Client: What chemical problem does this site on isochorismatase pose for a minibinder?

Consultant: It mixes charge with grease. Arginines and a glutamate lie among nonpolar residues, largely in loops, so a binder must cover hydrophobic surface without leaving charged groups stranded. All structures and binding outcomes here are computed, with each variant judged by its modelled interface rather than by measurement.

Client: Here is the target: MLTIDPTQSLLLVIDMQTRLLPAIHQGDQVIRNLEQLIQSARTLGIPVVYTEQNPGGLGATIPALAARKGEAVLEKMTFDAVKTGQLLALAGDRRQWVIGGCESHVCVLQTVLGLRMAGKKVYLVSDATGSRKPHDRETAIARMARHSSEIVTTEMVIFEWLESAEHPRFRDLLQPLK

And the starting binder: GDEDREELEEEFAEIQEEFEEAVDSEPFDDEAWAAADARFDAFIERLAENEDPEFRKRLTREAQSFLYLMVMQR

Here is the predicted structure of the unmutated complex.
């Protein structure tokens, strides 16, 4: 199956932290897109997993995206979150990793490449990732695409999760896109 | 106005030196780091009150990028 399957996917939110986001180019847009992805995942019963790089130094995940009860938050000092030895187990049986977060060219890139090396399907949400410099983001996305990560947008993810305009939650998920 | 913006620029420069000294210390100077970190937080609060939105945006972005890089070096 080439599209994102709502029964086989999870959302991974990488390092969306209070002391990093003010430095991110177009960070507000990244935040809004991740809010929508998180809200959509929760509505559809799709797991959401978070990482936090050195939260003592960089702060916790921003309040707008805060994890709720039952959603794991993995604290790490590695850039590649797979190297914690804990990330893969958080997916349960879900094989499709839908990924957003920061920075595109550091923790996002290294984690995406680590997941690909572990044989996982990766969908990098290009309008839900950011870096301090736009050139770093652009280069990172190109590199992830070259290593068989699927490059998608927020709207692609949500439509593929919904599958049909007749989905009972169709309007709930797409009204905020206005 | 101009004097407040200059004071904020000077404060940021001093905070940068304090962070760099903590990171360059052998062993790492946890007390110096904590002091610089608290000073940074106060600086961000004061900066948020500056009346010039373009100055606030620029200096906030610059300061947070600096902090991120210092944290990543630890």
């Amino acid at each position: 199956m080439l599209t994102i399957d709502p029964t086989q996917s999870l959302l991974l939110v990488i390092d969306m932290q209070t002391r990093l986001l003010p430095a991110i180019h177009q960070g507000d847009q990244v935040i809004r897109n991740l809010e929508q992805l998180i809200q959509s995942a929760r509505t559809l019963g799709i797991p959401v997993v978070y990482t936090e790089q050195n939260p003592g130094g960089l702060g916790a995940t921003i309040p707008a995206l805060a994890a709720r009860k039952g959603e794991a938050v993995l604290e790490k000092m590695t850039f590649d979150a797979v190297k914690t030895g804990q990330l893969l187990a958080l997916a349960g049986d879900r094989r499709q990793w839908v990924i957003g977060g920061c920075e595109s060219h550091v923790c996002v890139l290294q984690t995406v490449l680590g997941l690909r090396m572990a044989g996982k399907k990766v969908y990098l949400v290009s309008d839900a990732t950011g870096s301090r410099k736009p050139h770093d983001r652009e280069t990172a996305i190109a590199r992830m695409a070259r290593h068989s990560s699927e490059i998608v947008t927020t709207e692609m993810v949500i439509f593929e999760w919904l599958e049909s305009a007749e989905h009972p939650r169709f309007r709930d998920l797409l009204q905020p896109l206005k | 106005g101009d004097e407040d913006r200059e004071e904020l620029e000077e404060e940021f420069a001093e905070i940068q030196e304090e962070f760099e000294e903590a990171v360059d210390s052998e062993p790492f100077d946890d007390e110096a780091w904590a002091a610089a970190d608290a000073r940074f937080d106060a600086f961000i609060e004061r900066l948020a009150e500056n009346e010039d939105p373009e100055f606030r945006k620029r200096l906030t972005r610059e300061a947070q990028s600096f902090l991120y890089l210092m944290v990543m070096q630890r």

How do they meet?

Consultant: On the binder's second helix, Asp37 and Asp41 form salt bridges with target Arg19. On its third, Gln64 rests on target Pro22, Ser65 hydrogen-bonds to Arg132, and Leu67, Tyr68, Val71 and Met72 supply further packing.

Client: The first round changes binder Arg5 to Lys and Val71 to Tyr. What happens?

Consultant: Predicted affinity is essentially unchanged, so the starting design stays. Position 5, in the first helix, makes no lasting target contact either way. Tyr71 covers target Gly57 and Leu58 as valine does, but gives up Asn54.

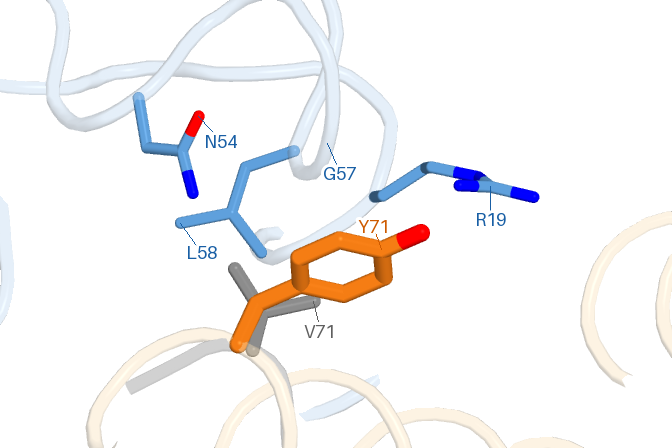
Val71 to Tyr near target Asn54, Gly57 and Leu58, with the old side chain gray, the new one orange and target residues blue. Only one of the repeated predictions is pictured each time, with dashes for its possible hydrogen bonds; the discussion ignores those that don't recur across predictions.

Client: What about Val71 to Tyr together with Arg61 to Lys?

Consultant: Predicted affinity increases, and this becomes the current lead. In the third helix, Arg61 only grazes the target from Pro22 to Gln26, whereas lysine settles against Ala23. Tyr71 behaves as before, which points to the lysine or the combination, though neither change is tested alone.

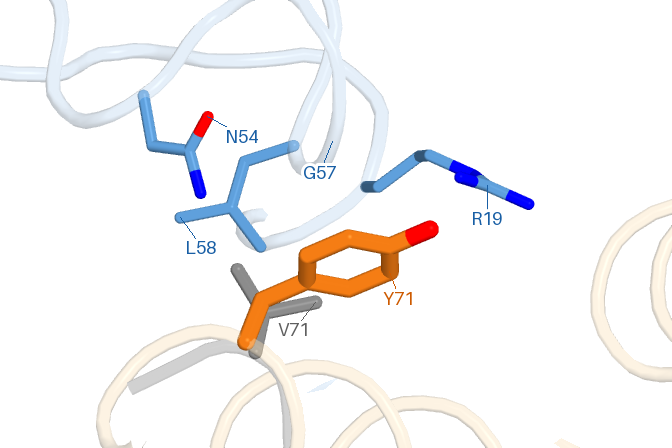
Val71 to Tyr beside target Arg19, Asn54, Gly57 and Leu58.

Client: And Leu67 to Phe with Leu69 to Lys?

Consultant: The predicted effect is negative. Phe67 still leans on target Arg19, but Lys69 loses leucine's contact with Arg132, perhaps through charge repulsion. The binder shifts, gaining contacts at target Ala23 and Asn54 through its tyrosines while losing others, including Ser65's hydrogen bond. The current lead stands.

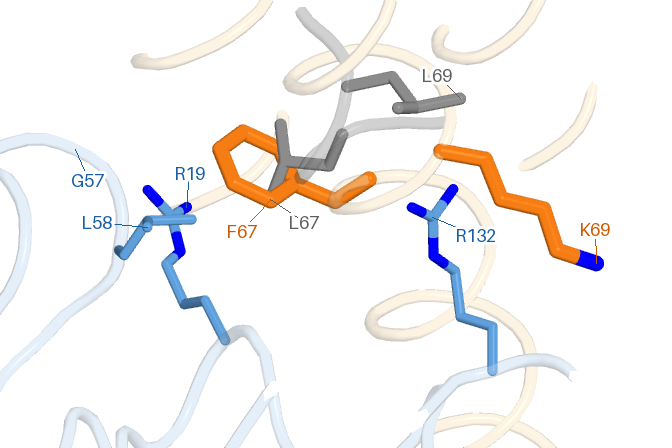
Leu67 to Phe and Leu69 to Lys, with target Arg19, Gly57, Leu58 and Arg132.

Client: How do Asp37 to Asn and Arg74 to Lys fare?

Consultant: Predicted affinity decreases sharply, with no reliable placement of the binder, so neither is kept. Asparagine resembles aspartate in shape but lacks the charge for a salt bridge with target Arg19. That seems the likelier cause, since Arg74, at the binder's tail, only brushes target Met77.

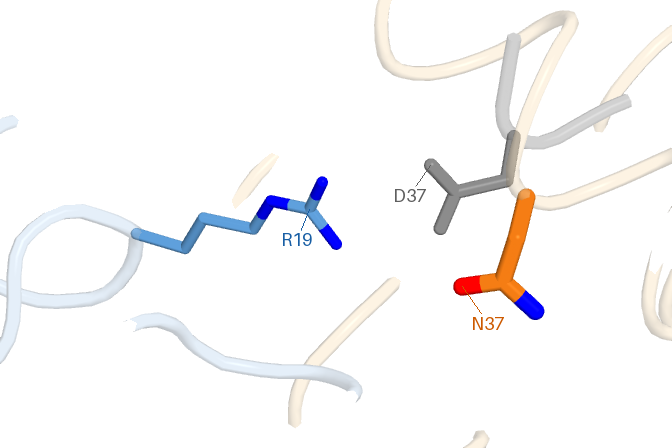
Asp37 to Asn beside target Arg19.

Client: Next is Glu20 to Asp with Gln64 to Tyr.

Consultant: This brings a large increase in predicted affinity, and both changes enter the current lead. Binder position 20 has no stable target contact before or after. Gln64 touches only target Pro22, while tyrosine spans Pro22 and Arg19. Flat rings suit both proline and arginine, so the tyrosine probably explains the gain.

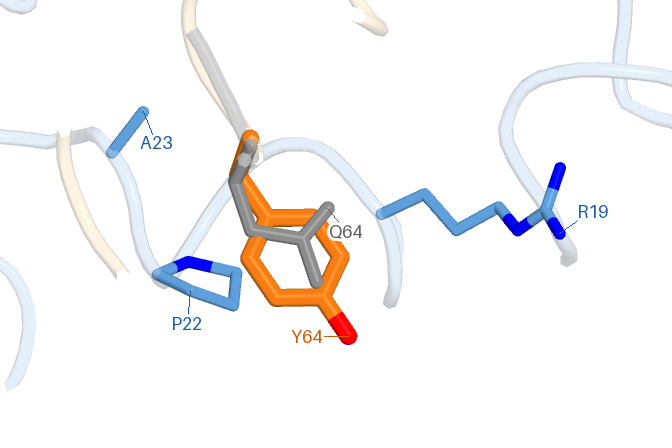
Gln64 to Tyr near target Arg19, Pro22 and Ala23.

Client: Suppose Tyr64 to Gln comes with Ser65 to Leu?

Consultant: The predicted effect is strongly negative, and the binding arrangement becomes uncertain. The ring over target Arg19 and Pro22 goes, as does the hydroxyl that bonds to Arg132. Earlier designs dock with Gln64, so I suspect Leu65 adds harm of its own. The current lead is retained.

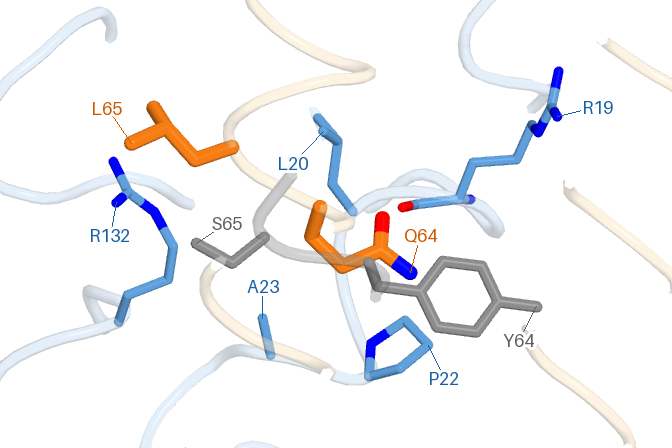
Tyr64 to Gln and Ser65 to Leu, with target Arg19, Pro22 and Arg132.

Client: What follows from Asp37 to Leu and Tyr64 to Asn?

Consultant: A steep decrease in predicted affinity, again without a trustworthy docking, so both are discarded. Target Arg19 is deprived of a charged partner and an aromatic neighbor at once, and their shares of the loss cannot be separated.

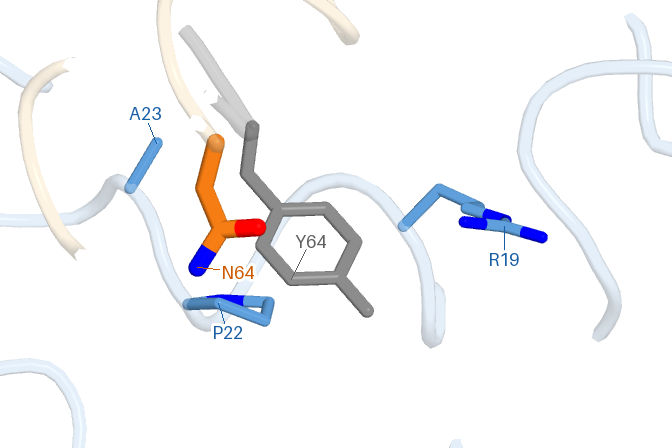
Tyr64 to Asn near target Arg19, Pro22 and Ala23.

Client: And Tyr64 to Trp with Tyr71 to Val?

Consultant: Predicted affinity decreases, leaving the current lead in place. Tryptophan keeps target Arg19 and Pro22 and adds Ala23, while valine still meets Gly57 and Leu58. The contacts don't explain the decline, but touching more residues evidently guarantees nothing.

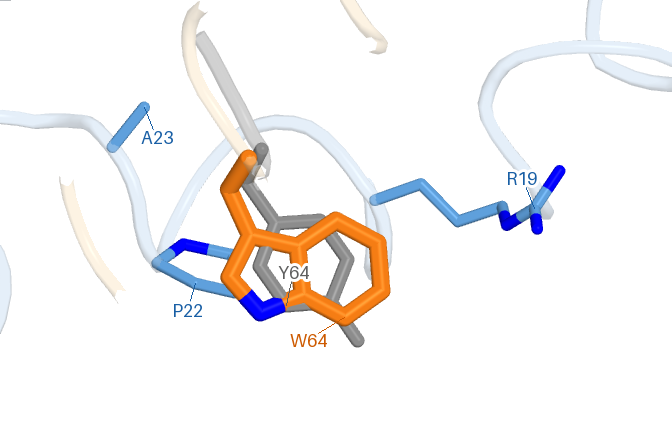
Tyr64 to Trp against target Arg19, Pro22 and Ala23.

Client: What do Leu67 to Ile and Tyr68 to Phe do?

Consultant: Their predicted effect is negative, and neither carries forward. Ile67 remains on target Arg19. Phe68 keeps tyrosine's packing against target Leu20, Leu58, Glu103 and Arg132, but has no hydroxyl to bond with Glu103. Covering a carboxylate without that partner is plausibly costly. Elsewhere, Tyr71 gains a backbone hydrogen bond with target Asn54, and Met72 leaves Gln53.

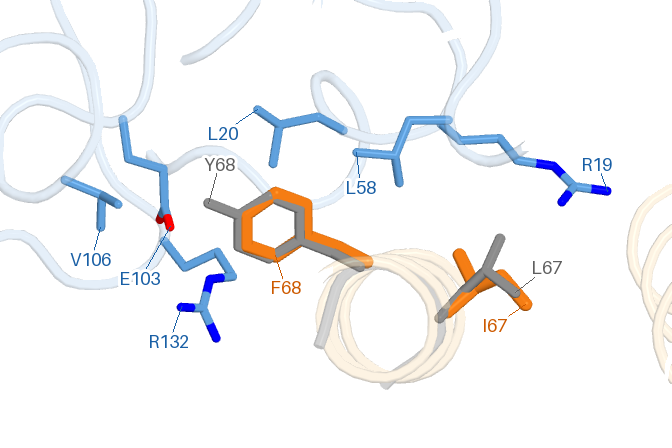
Tyr68 to Phe and Leu67 to Ile among target Arg19, Leu20, Leu58, Glu103 and Arg132.

Client: How about Asp41 to Glu and Ser65 to Gln?

Consultant: Here predicted affinity decreases, so the current lead holds. Glu41 preserves the salt bridge to target Arg19. Gln65 lies against Ala23 and Arg132 without serine's hydrogen bond, and Met72 loses target Gln53. Glutamine may be too long to make that bond, although the longer acid could also contribute.

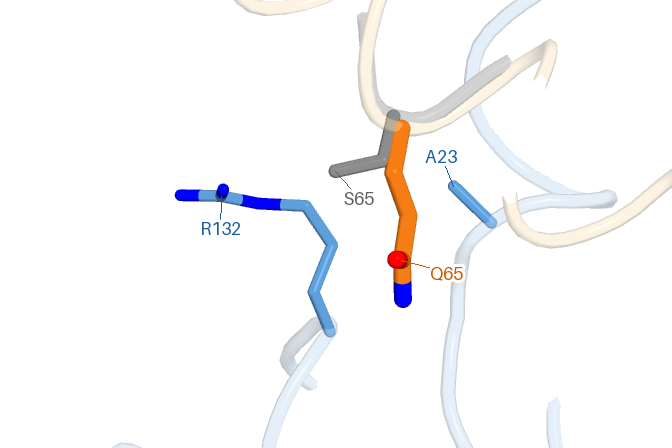
Ser65 to Gln beside target Ala23 and Arg132.

Client: Now take Tyr71 to Glu and Met72 to Gln.

Consultant: The predicted effect is heavily negative, and both are dropped. Glu71 adds a salt bridge to target Arg19 while staying on Gly57 and Leu58. Gln72 hardly reaches Phe79, whereas methionine fits against it and Gln53. Tyr64 picks up target Ala23, but Ser65's hydrogen bond disappears. Putting polar groups on nonpolar surface probably costs more than the new bridge returns.

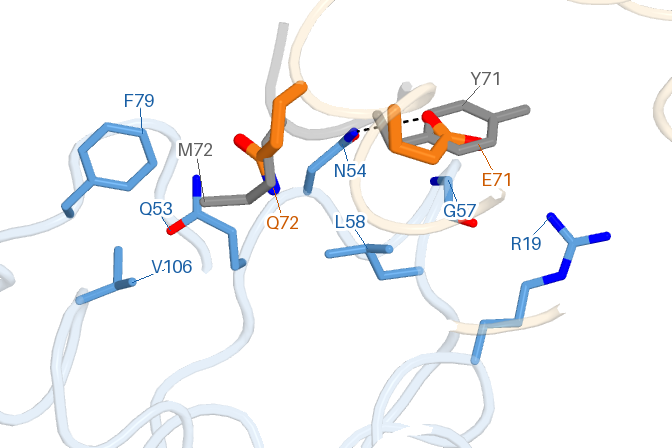
Tyr71 to Glu and Met72 to Gln, with target Arg19, Gln53, Gly57, Leu58 and Phe79.

Client: What of Lys61 to Arg with Tyr64 to Asn?

Consultant: Predicted affinity decreases greatly, so the current lead stays. There, Lys61 touches target Ala23 and also hydrogen-bonds to the backbone of Arg132, but arginine keeps only Ala23. Asn64 retains Pro22 and trades the ring's packing on Arg19 for a bond to its backbone. Either loss could matter.

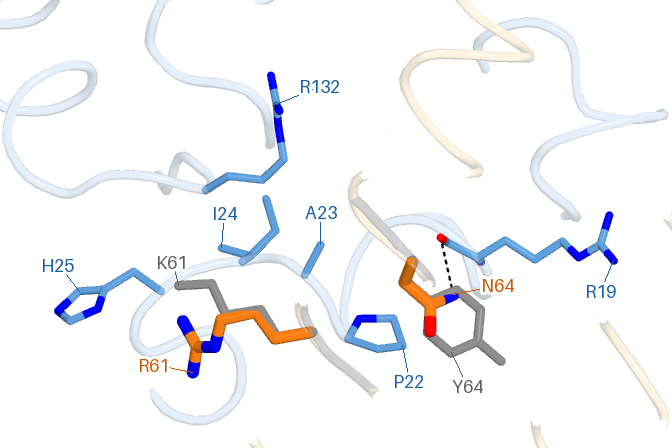
Tyr64 to Asn and Lys61 to Arg near target Arg19, Pro22, Ala23 and Arg132.

Client: And Lys61 to Phe with Tyr71 to His?

Consultant: The pair has a negative predicted effect and is set aside. Phe61 sits against target Ala23 and Arg132, but its ring cannot make lysine's hydrogen bond. His71 keeps Gly57 and Leu58, adding a hydrogen bond to Arg19 and a backbone one with Asn54. These apparently fail to offset losing the lysine or the larger ring at 71.

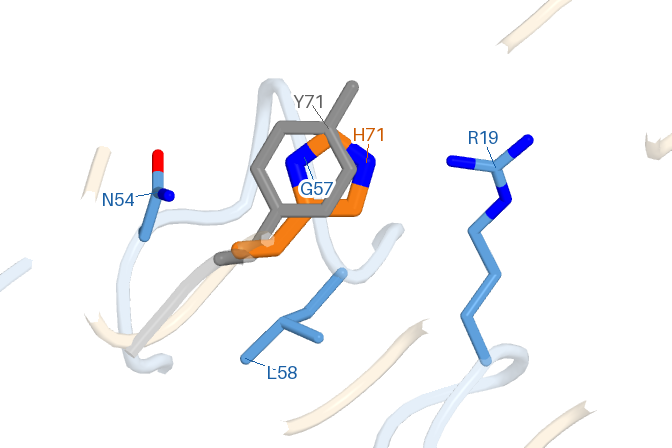
Tyr71 to His near target Arg19, Asn54, Gly57 and Leu58.

Client: What happens with Tyr64 to Pro and Ser65 to Val?

Consultant: There is a large decrease in predicted affinity, and no convincing complex emerges, so neither is adopted. Proline removes the aromatic cover from target Arg19 and Pro22 and may kink the third helix. Valine has no hydroxyl to offer Arg132.

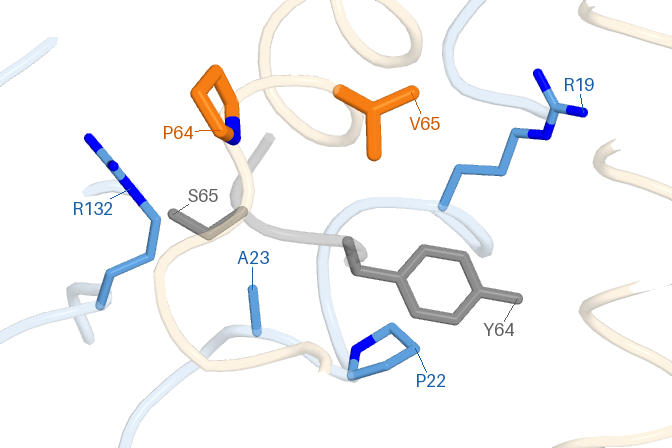
Tyr64 to Pro and Ser65 to Val, laid onto the earlier design's pose near target Arg19, Pro22 and Arg132.

Client: And Leu67 to Ala with Leu69 to Lys?

Consultant: The predicted effect is strongly negative, and the current lead is kept. Alanine falls short of target Arg19, and lysine again loses Arg132. Binder Tyr64 and Tyr71 find new contacts, but Ser65's hydrogen bond goes and Tyr68 leaves target Leu58. The drop exceeds that of Phe67 with the same lysine, suggesting that position 67 needs bulk.

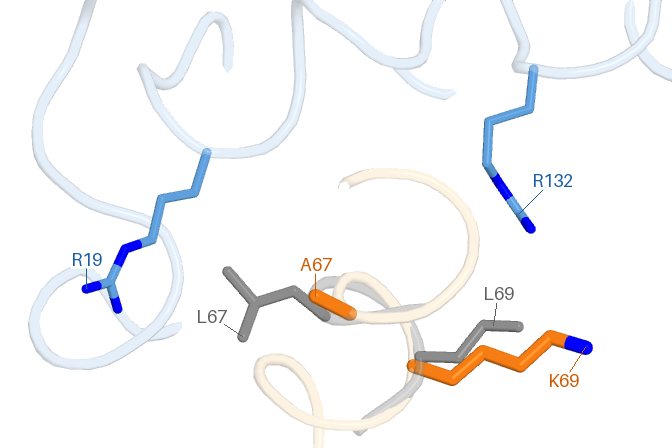
Leu69 to Lys and Leu67 to Ala beside target Arg19 and Arg132.

Client: Which design is best overall?

Consultant: The one from round five, combining Glu20 to Asp, Arg61 to Lys, Gln64 to Tyr and Val71 to Tyr. Its modelled interface is confident, and its predicted affinity is far above the starting design's.

Its sequence is: GDEDREELEEEFAEIQEEFDEAVDSEPFDDEAWAAADARFDAFIERLAENEDPEFRKRLTKEAYSFLYLMYMQR

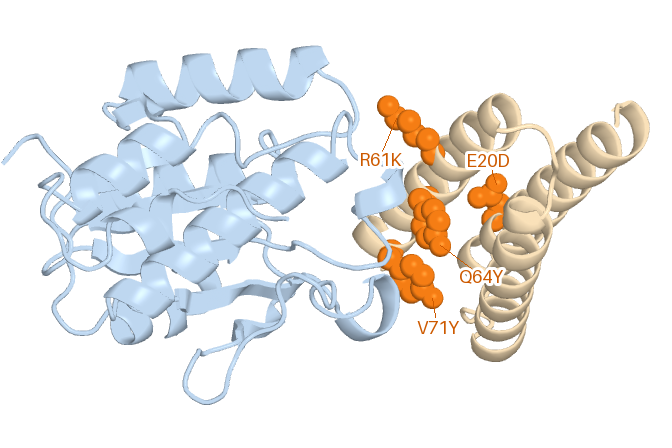
The whole final complex, with the target pale blue, the binder pale orange and side chains that differ from the start as orange spheres.

Client: So what does this target want from a binder?

Consultant: Because the changes come in pairs, individual preferences are inferences. The predictions favor surrounding target Arg19 with acids at binder positions 37 and 41, a leucine at 67 and a tyrosine at 64 that also covers Pro22. Around target Arg132, they favor Lys61 bonding to the backbone, a small hydrogen-bonding Ser65 and a nonpolar Leu69. Binder Tyr68 offers a ring for target Leu20 and Leu58 and a hydroxyl for Glu103. Tyr71 and Met72 provide largely nonpolar cover for target Gly57, Leu58 and Phe79.

The predictions discourage neutralizing position 37, replacing the tyrosine at 64 or 68, enlarging 65, shrinking 67, putting positive charge at 69, or trading the packing at 71 and 72 for extra polar bonds.